The target is a DUF488 family protein from Bacteroidales, and the binder is a nanobody (VHH). All structures and binding effects here are computational predictions, with no experiment behind them.

Target sequence: MCTIKLKRAYDAPEATDGFRIFVEMIWPRGLSHARFHYNLWEKAIAPSSELREWFHSDPSSRWPEFEERYKAELQQSRLFAKFKELVMQRPVVTLLYASRDRGRNNATVIYETLTAPALQTE

Starting nanobody: QVQLQESGGGLVQAGGSLRLSCAASGNWYDFIRMGWYRQAPGKEREFVAAIRWSGSTRYADSVKGRFTISRDNAKNTVYLQMNSLKPEDTAVYYCASDRTSYWGQGTQVTVSS

Predicted starting complex, target first:
Amino acid sequence: MCTIKLKRAYDAPEATDGFRIFVEMIWPRGLSHARFHYNLWEKAIAPSSELREWFHSDPSSRWPEFEERYKAELQQSRLFAKFKELVMQRPVVTLLYASRDRGRNNATVIYETLTAPALQTE
Amino acid sequence: QVQLQESGGGLVQAGGSLRLSCAASGNWYDFIRMGWYRQAPGKEREFVAAIRWSGSTRYADSVKGRFTISRDNAKNTVYLQMNSLKPEDTAVYYCASDRTSYWGQGTQVTVSS
Repeated sequence: MCTIKLKRAYDAPEATDGFRIFVEMIWPRGLSHARFHYNLWEKAIAPSSELREWFHSDPSSRWPEFEERYKAELQQSRLFAKFKELVMQRPVVTLLYASRDRGRNNATVIYETLTAPALQTE
Repeated sequence: QVQLQESGGGLVQAGGSLRLSCAASGNWYDFIRMGWYRQAPGKEREFVAAIRWSGSTRYADSVKGRFTISRDNAKNTVYLQMNSLKPEDTAVYYCASDRTSYWGQGTQVTVSS
């Protein structure tokens, strides 16, 4: 059984983090390479360029549709399927994100897509 | 450990309103997606509404426009405001979290005609 956690890249690493995966496209602003510790920077499962460009033209209003479209991209992605296998082989994985918004970032969508549904919302 | 506690159920006349609450404890990412299901006697449990930590919501067609789900992330609590209640809404209402198949014990809602 794999325990999956979420943590901001700016928060202190802990031994209980296990395998640390940075899942954002852009390096965390203000963190040096010497201070930001991760085991994997996974960019291959990022949203498509088309989806990112569409979203960033109006982020304040487009998050709900972005969540749905990004989840759909992940569910259809062979690269995400391989990522899931990598994650599930480990006892603990921590997904790292840069945003101050813990509810509106790529890591939360990845987390929801990795975890088995206890709640049927679709 | 994830713990979920529903409250706010009761008996109400058709056309009335109730507000359900679900208090949750655990890590915040265990509650990225929270929601409500209901089960009437002799029927399968059905989806009612869900809300993400971001505030994004979804509703079953049967409750759209009448029910509103909301959350207070500081209190880690989810609410279901049920307006214009119908006898068909009579059920045990369950709070559920995204990650763990945890369900509360349920709260009875009974709508009389």

Numbering is sequential along each chain, not by an antibody scheme. The target site includes a strand patch (Lys5, Leu6, Tyr97), a helix bearing Glu67, Glu68 and Lys71, a loop around Arg102, and a helix from Thr108 to Thr115 that leads into the C-terminal tail. The nanobody's CDR1 covers the strand patch and the latter helix, CDR2 faces the glutamates and the loop, and CDR3 and the framework meet the tail.

Each mutant is made from and compared with the reference, the best design so far, beginning with the starting nanobody.

## Mutant 1: positions 56 and 58

Assuming the S56F, R58N mutant were built, would it beat the reference at binding the target?

Result: Probably not; it is predicted to fall short. In CDR2, Ser56 hydrogen-bonds to target Glu67, and Arg58 forms a salt bridge with target Glu68. The mutant cannot be placed reliably, but neither new side chain can reproduce the old interaction, which may explain the loss.

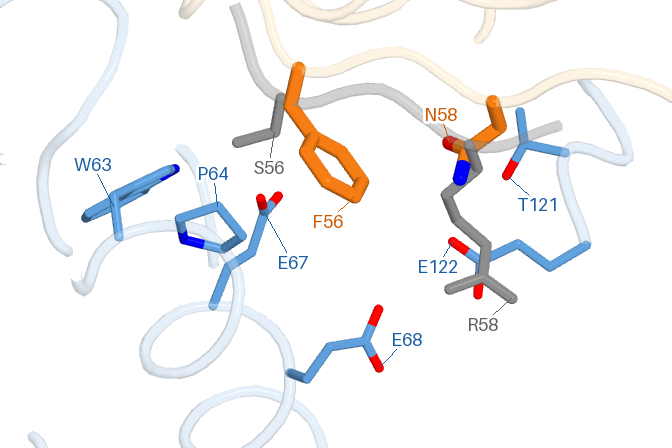
S56F and R58N near target Glu67 and Glu68, with old side chains in gray, new ones in orange and target residues in blue. Throughout, dashed lines are the polar contacts of just the one model drawn; some don't hold up in repeat predictions, and the text doesn't count them.

## Mutant 2: positions 99 and 101

Are R99F and S101R likely to harm binding?

Result: No, they are predicted to help, and both enter the reference. In CDR3, Arg99 hydrogen-bonds to target Tyr111 and lies against Thr115. The nanobody shifts in the mutant, and Phe99 rests on target Glu112, Ala116, Pro117 and Gln120, while binder Ile32 and Phe47 give up some packing. Alanine and proline offer a nonpolar surface that plausibly suits a ring. Binder Ser101 only grazes the tail and Arg101 finds no steady partner, though the edits are not tested separately.

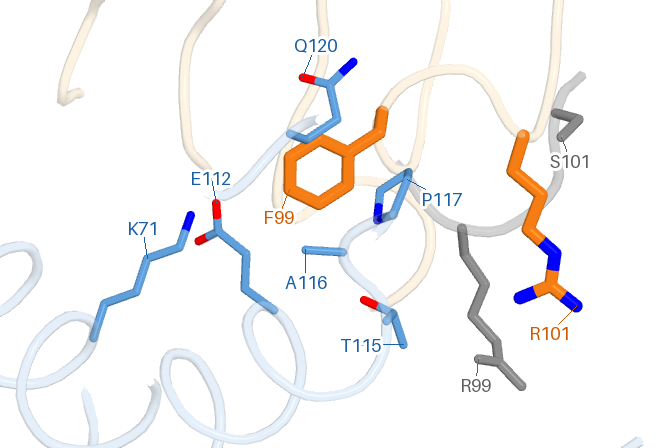
R99F and S101R near target Ala116, Pro117 and Gln120, with the old binder overlaid on the new pose.

## Mutant 3: positions 29, 56 and 98

Do Y29R, S56L and D98T compromise recognition of the target?

Result: Yes, predicted recognition suffers badly, and no dependable pose emerges. In CDR1, Tyr29 nestles against target Lys5, Leu6 and Tyr111, so arginine would trade an aromatic ring for a positive charge beside a lysine. The other edits may add to the damage by disturbing hydrogen bonds from Ser56 to target Glu67 and from Asp98 to target Thr115.

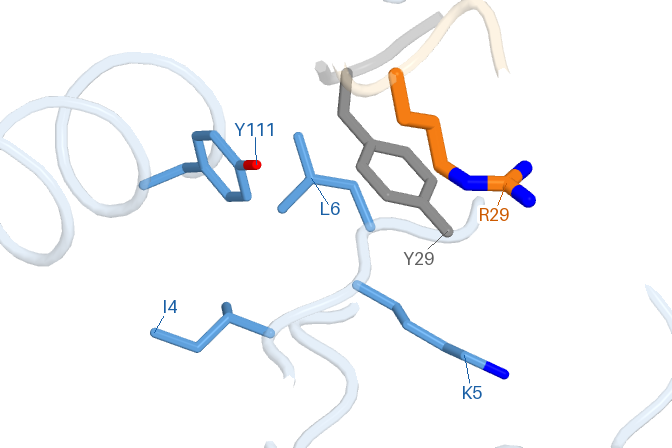
Y29R, overlaid on the reference pose, near target Lys5, Leu6 and Tyr111.

## Mutant 4: positions 29 and 32

If Y29E and I32E went into the binder, would the complex be more or less stable?

Result: Far less stable, by prediction, with no clear binding arrangement. Binder Tyr29 covers the strand patch, and Ile32, also in CDR1, sits on target Thr108 and Tyr111. Glutamates are probably costly to bury on these surfaces, especially with target Glu112 nearby.

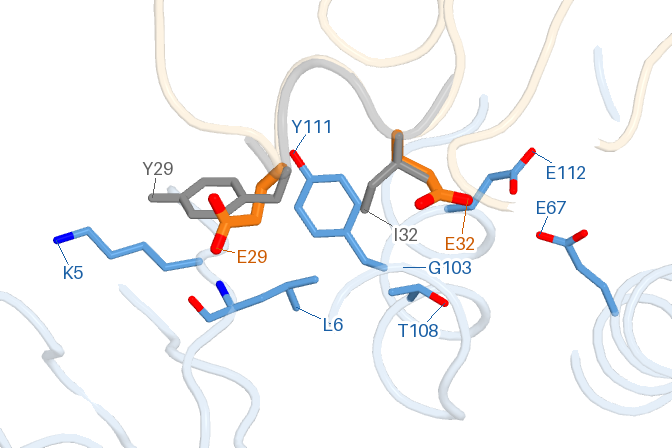
Y29E and I32E, overlaid on the reference pose, near target Leu6, Thr108, Tyr111 and Glu112.

## Mutant 5: positions 54 and 98

Would a nanobody carrying S54Q and D98Y outdo the reference?

Result: Probably not; they are predicted to be about even, so the reference stays. Binder Ser54 hydrogen-bonds to target Glu67 and Arg104, whereas Gln54 bonds to target Asp101 and still leans on Arg104. Tyr98 loses the aspartate's bond to target Thr115 and just brushes Glu112. The pose shifts, and new contacts, including a salt bridge from binder Arg33 to target Glu67, may offset the losses.

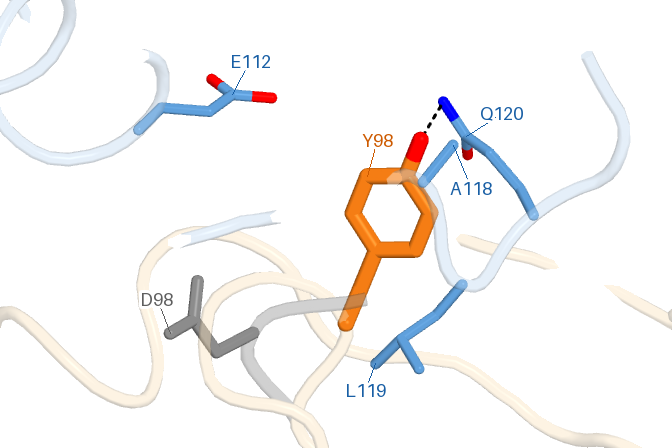
D98Y near target Glu112 and Ala118 to Gln120, with the old binder overlaid on the new pose.

## Mutant 6: positions 32 and 54

Is the pairing of I32M and S54G likely to hurt binding?

Result: Yes, it is predicted to be harmful. Met32 keeps the isoleucine's contact with target Thr108 but exchanges Tyr111 for Gly103. Gly54 lacks the serine's hydrogen bonds and only skims target Trp63 and Arg104. Both new residues are more flexible, which may also loosen the fit.

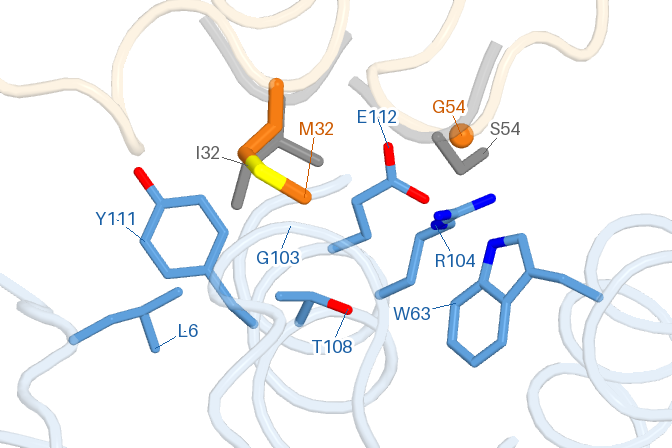
I32M and S54G near target Trp63, Gly103, Arg104, Thr108 and Tyr111.

## Mutant 7: positions 53 and 56

Do W53F and S56L impair recognition of the target?

Result: Yes, modelled recognition is poorer. In CDR2, Phe53 rests on target Gly103 as the tryptophan does. Leu56 loses the serine's hydrogen bond and hardly reaches target Pro64, Glu67 and Glu68. A greasy side chain beside these acids is a plausible liability, although the smaller ring or contact changes elsewhere could contribute.

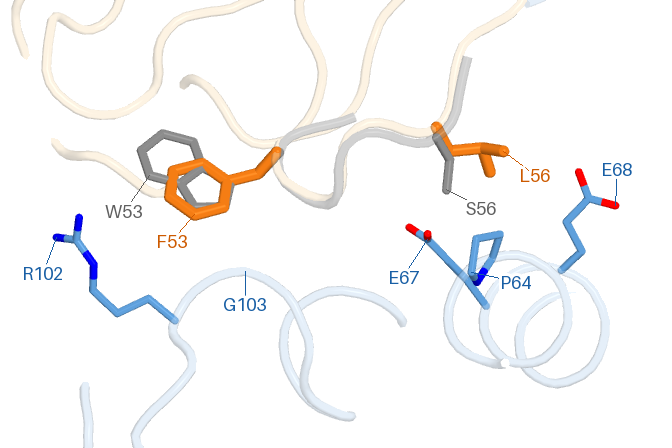
W53F and S56L near target Pro64, Glu67, Glu68 and Gly103.

## Mutant 8: positions 32 and 52

With I32V and R52I in the binder, would the complex gain or lose stability?

Result: It is predicted to lose a great deal, and its pose is uncertain. Binder Arg52 forms salt bridges with target Glu67, Glu68 and Glu112, which isoleucine cannot do. Valine also offers less surface than Ile32 to target Thr108 and Tyr111, so charge pairing and packing may both suffer.

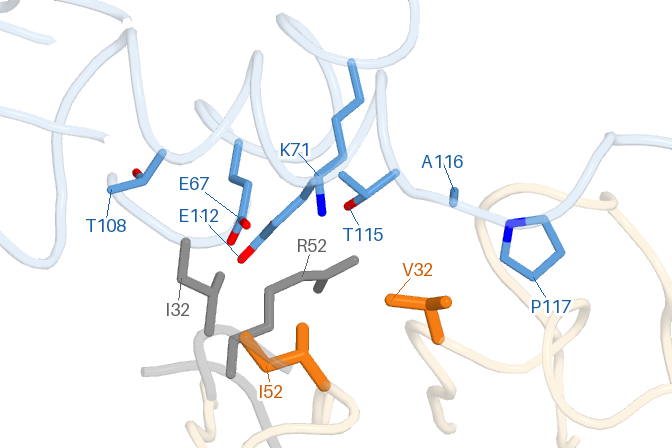
R52I and I32V near target Glu67, Lys71, Thr108 and Glu112.

## Mutant 9: positions 32 and 98

If the I32T, D98E mutant were made, would it bind better than the reference?

Result: Probably not; it is expected to fall far short, with no trustworthy pose. Thr32 would bring a hydroxyl into the packing against target Thr108 and Tyr111. Glu98 keeps the charge of Asp98, but its extra length may spoil the hydrogen bond to target Thr115.

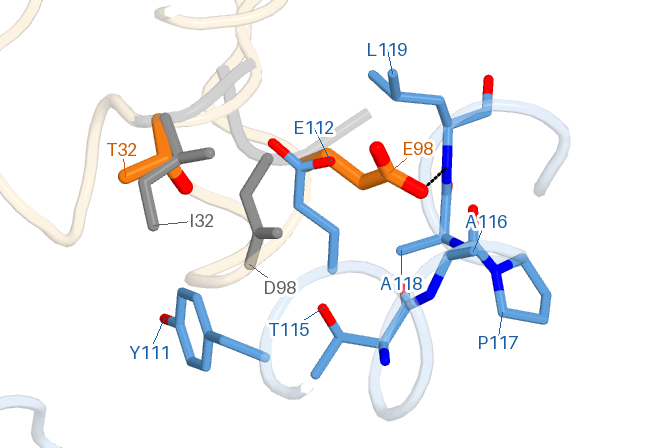
I32T and D98E near target Tyr111, Glu112 and Thr115.

## Mutant 10: positions 30, 52 and 56

Are D30E, R52G and S56A likely to damage binding?

Result: Yes, the predicted damage is large, and the mutant finds no convincing placement. Binder Asp30 has only a glancing contact with target Tyr111. The CDR2 edits seem likelier causes, since they remove the salt bridges of Arg52 and the Ser56 hydroxyl that bonds to target Glu67.

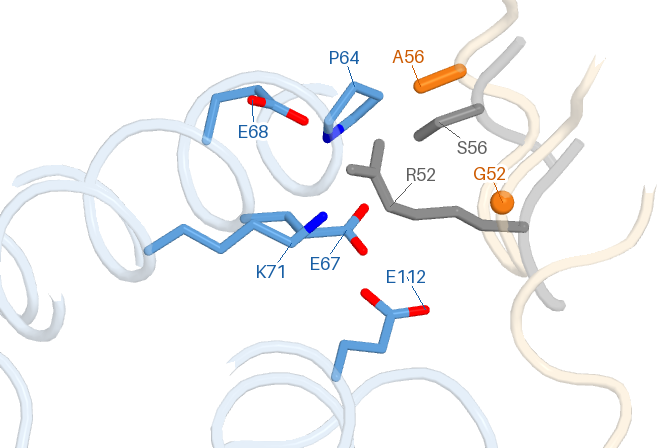
R52G and S56A near target Glu67, Glu68 and Glu112.

## Mutant 11: positions 33 and 56

Is recognition of the target compromised by R33Y and S56R?

Result: Yes, severely, according to the prediction, which leaves the pose unresolved. Binder Arg33 scarcely meets target Glu112, and an arginine replacing Ser56 might seem suited to target Glu67 and Glu68. Beyond the loss of the serine's hydrogen bond, the contacts do not explain so large a drop.

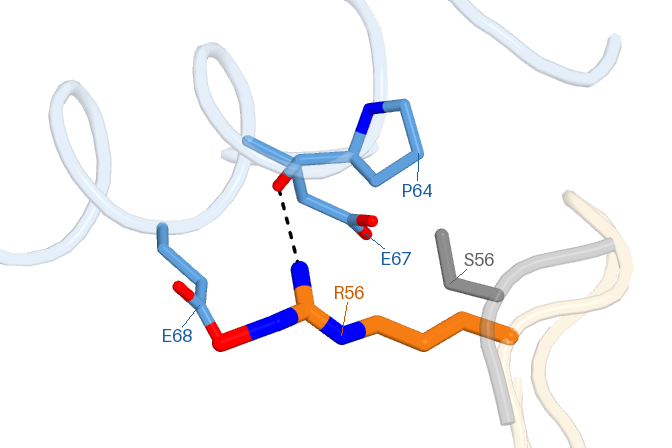
S56R near target Pro64, Glu67 and Glu68.

## Mutant 12: positions 28, 52 and 98

Would W28D, R52K and D98F make the complex more or less stable?

Result: Much less stable in the model, with no reliable pose. In CDR1, Trp28 spreads over target Leu6, Tyr97, Arg102 and Thr108, a surface that a small, charged aspartate is unlikely to cover. Lys52 retains a positive charge for the target's glutamates, while Phe98 lacks a polar group for target Thr115. The blame cannot be assigned to one edit.

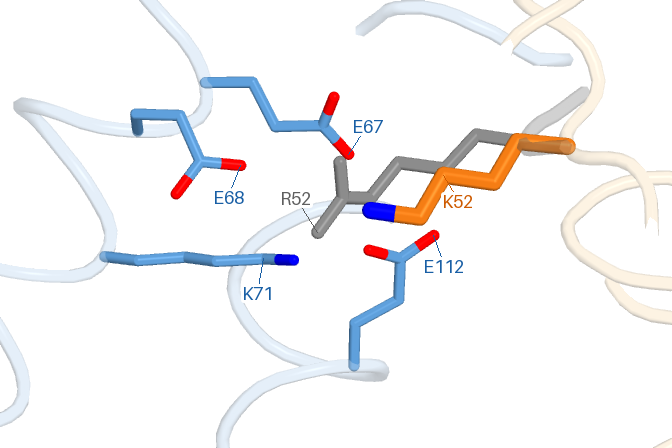
R52K near target Glu67, Glu68, Lys71 and Glu112.

## Mutant 13: positions 28 and 53

Assuming W28E and W53S were introduced, would the mutant beat the reference?

Result: Probably not; predicted binding is far weaker, and no clear pose is found. Binder Trp28 covers the patch around target Leu6 and Tyr97, and Trp53 lies on target Gly103. Replacing both broad rings with polar side chains probably strips away much of the buried surface.

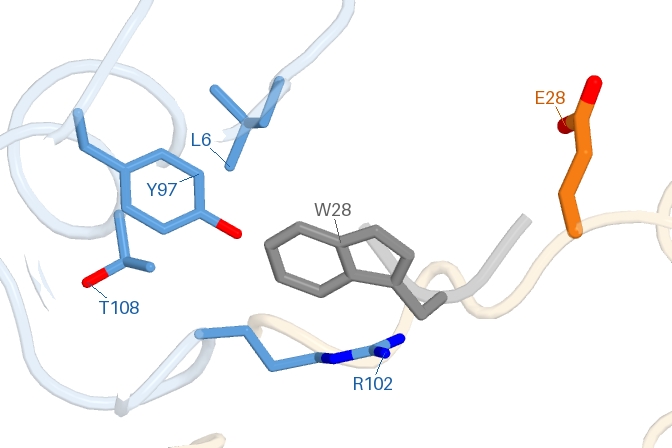
W28E, overlaid on the reference pose, near target Leu6, Tyr97, Arg102 and Thr108.

## Mutant 14: positions 32 and 52

Are I32L and R52H likely to be harmful to binding?

Result: Yes, computed binding is weaker. Leu32 keeps the contacts with target Thr108 and Tyr111 and adds Glu112. His52 hydrogen-bonds to target Glu67 and Glu112 but makes none of the arginine's salt bridges. Short and mostly uncharged, histidine is probably a poorer partner for this acidic cluster.

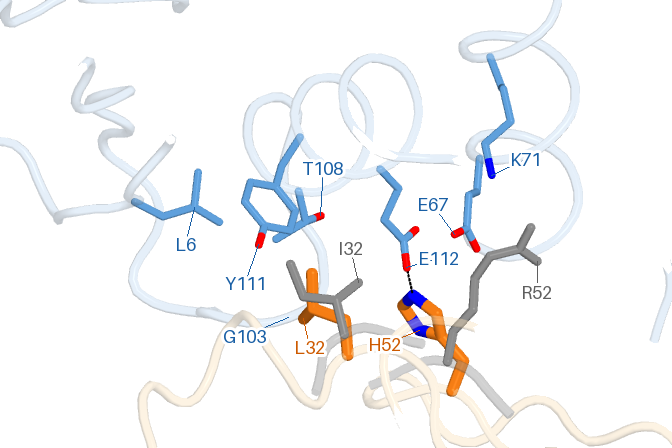
R52H and I32L near target Glu67, Thr108, Tyr111 and Glu112.

## Mutant 15: positions 29, 32 and 98

Do Y29W, I32L and D98G compromise recognition of the target?

Result: No, predicted recognition improves greatly, and all three edits join the reference. Trp29 lays a larger ring on the tyrosine's partners, target Lys5, Leu6 and Tyr111, though without the backbone hydrogen bond to Tyr111. Leu32 again extends its packing to target Glu112. Gly98 gives up the bond to target Thr115 but removes a negative charge from an acidic neighborhood.

Elsewhere, binder Asp30 gains a hydrogen bond to target Tyr111, and binder Arg52 and Arg58 engage target Glu122. Arg52 lets go of target Glu112, and Ser54 of target Glu67. Fuller packing and less repulsion may explain the gain, but the credit belongs to the set.

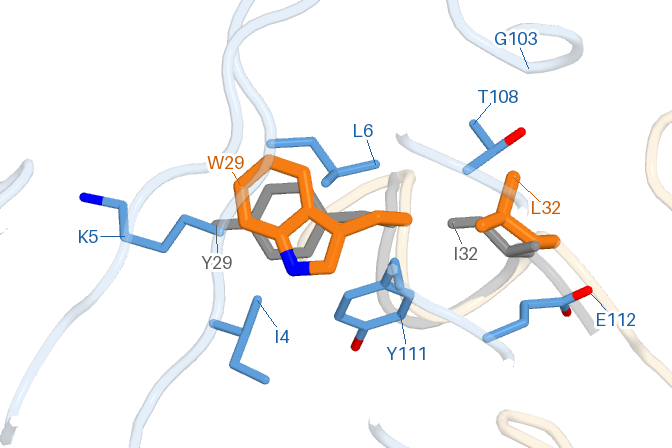
Y29W and I32L near target Lys5, Leu6, Thr108, Tyr111 and Glu112.

## Mutant 16: positions 32 and 99

If L32Y and F99L went into the binder, would the complex be more or less stable?

Result: It is predicted to be far less stable, with no well-defined pose. Binder Leu32 fits against target Thr108, Tyr111 and Glu112, where tyrosine may be too bulky. Leu99 would also take away the flat ring that covers target Ala116 and Pro117.

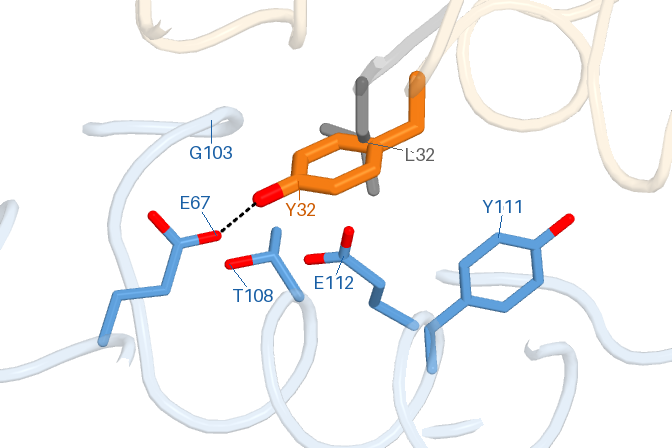
L32Y near target Thr108, Tyr111 and Glu112.

## Mutant 17: positions 30 and 52

Would a mutant built with D30E and R52K outperform the reference?

Result: Most likely, yes; predicted binding improves, and both edits are kept. Glu30 preserves the aspartate's hydrogen bond to target Tyr111. Lys52 holds the salt bridges to target Glu67 and Glu68, still near Lys71, but drops the one to Glu122. Binder Arg101 gains a hydrogen bond to target Tyr111, which may help, though the contacts do not fully explain the gain. Each edit also appears in a much poorer mutant (10 or 12), suggesting that the accompanying residues matter.

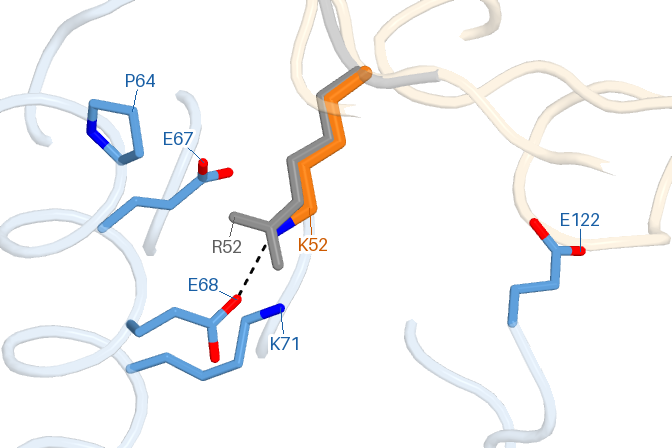
R52K near target Glu67, Glu68, Lys71 and Glu122.

## Mutant 18: positions 32, 33 and 100

Are L32D, R33P and T100I likely to harm binding?

Result: Yes, the expected harm is large, and the mutant cannot be positioned with confidence. Asp32 would replace leucine's packing with a negative charge beside target Glu112. Pro33 removes the arginine's salt bridge to that same glutamate and may distort CDR1. Binder Thr100 only grazes target Glu122, making it a less obvious cause.

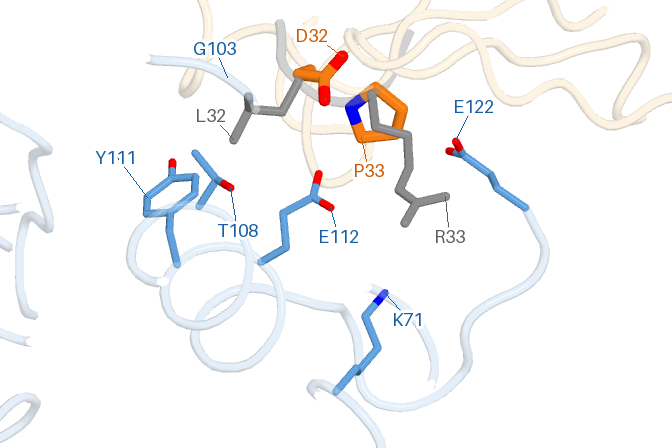
L32D and R33P, overlaid on the reference pose, near target Thr108, Tyr111, Glu112 and Glu122.

## What this target wants from a binder

The best design is mutant 17, which carries Y29W, D30E, I32L, R52K, D98G, R99F and S101R. It is predicted to bind far better than the starting nanobody, through a confidently modelled interface.

Final nanobody: QVQLQESGGGLVQAGGSLRLSCAASGNWWEFLRMGWYRQAPGKEREFVAAIKWSGSTRYADSVKGRFTISRDNAKNTVYLQMNSLKPEDTAVYYCASGFTRYWGQGTQVTVSS

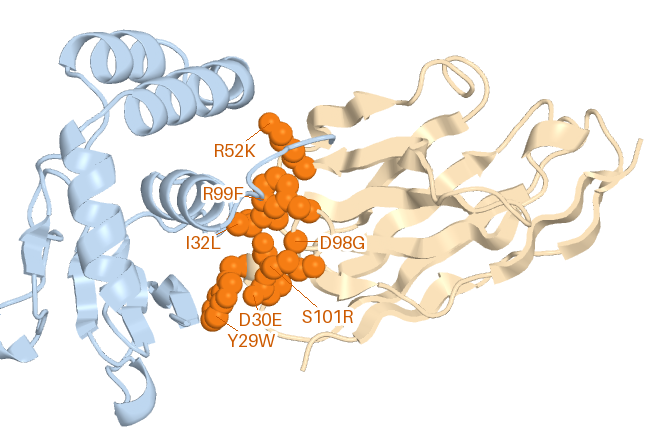
The whole final complex, with the target in pale blue, the binder in pale orange and side chains that differ from the start as orange spheres.

Because the edits come in groups, preferences at single positions are inferences. In CDR1, the predictions favor large aromatics, Trp28 and Trp29, over target Lys5, Leu6, Tyr97 and Tyr111, and a medium-sized aliphatic residue, Leu32, against target Thr108, Tyr111 and Glu112. Binder Glu30 and Arg33 add polar links to target Tyr111 and Glu112, respectively.

In CDR2, they favor a positive charge at 52 for target Glu67 and Glu68, tryptophan at 53 against the Arg102 loop, and a small, polar serine at 56. In CDR3, the favored combination is glycine at 98, phenylalanine at 99 on target Ala116 and Pro117, and arginine at 101 bonding to target Tyr111 and the Thr115 backbone. Binder Tyr37, Phe47 and Arg58 gather around the target's terminal Glu122.

The predictions argue against charged residues at binder positions 28, 29 and 32, polar or aromatic side chains at 32, uncharged ones at 52, and bulky ones at 56.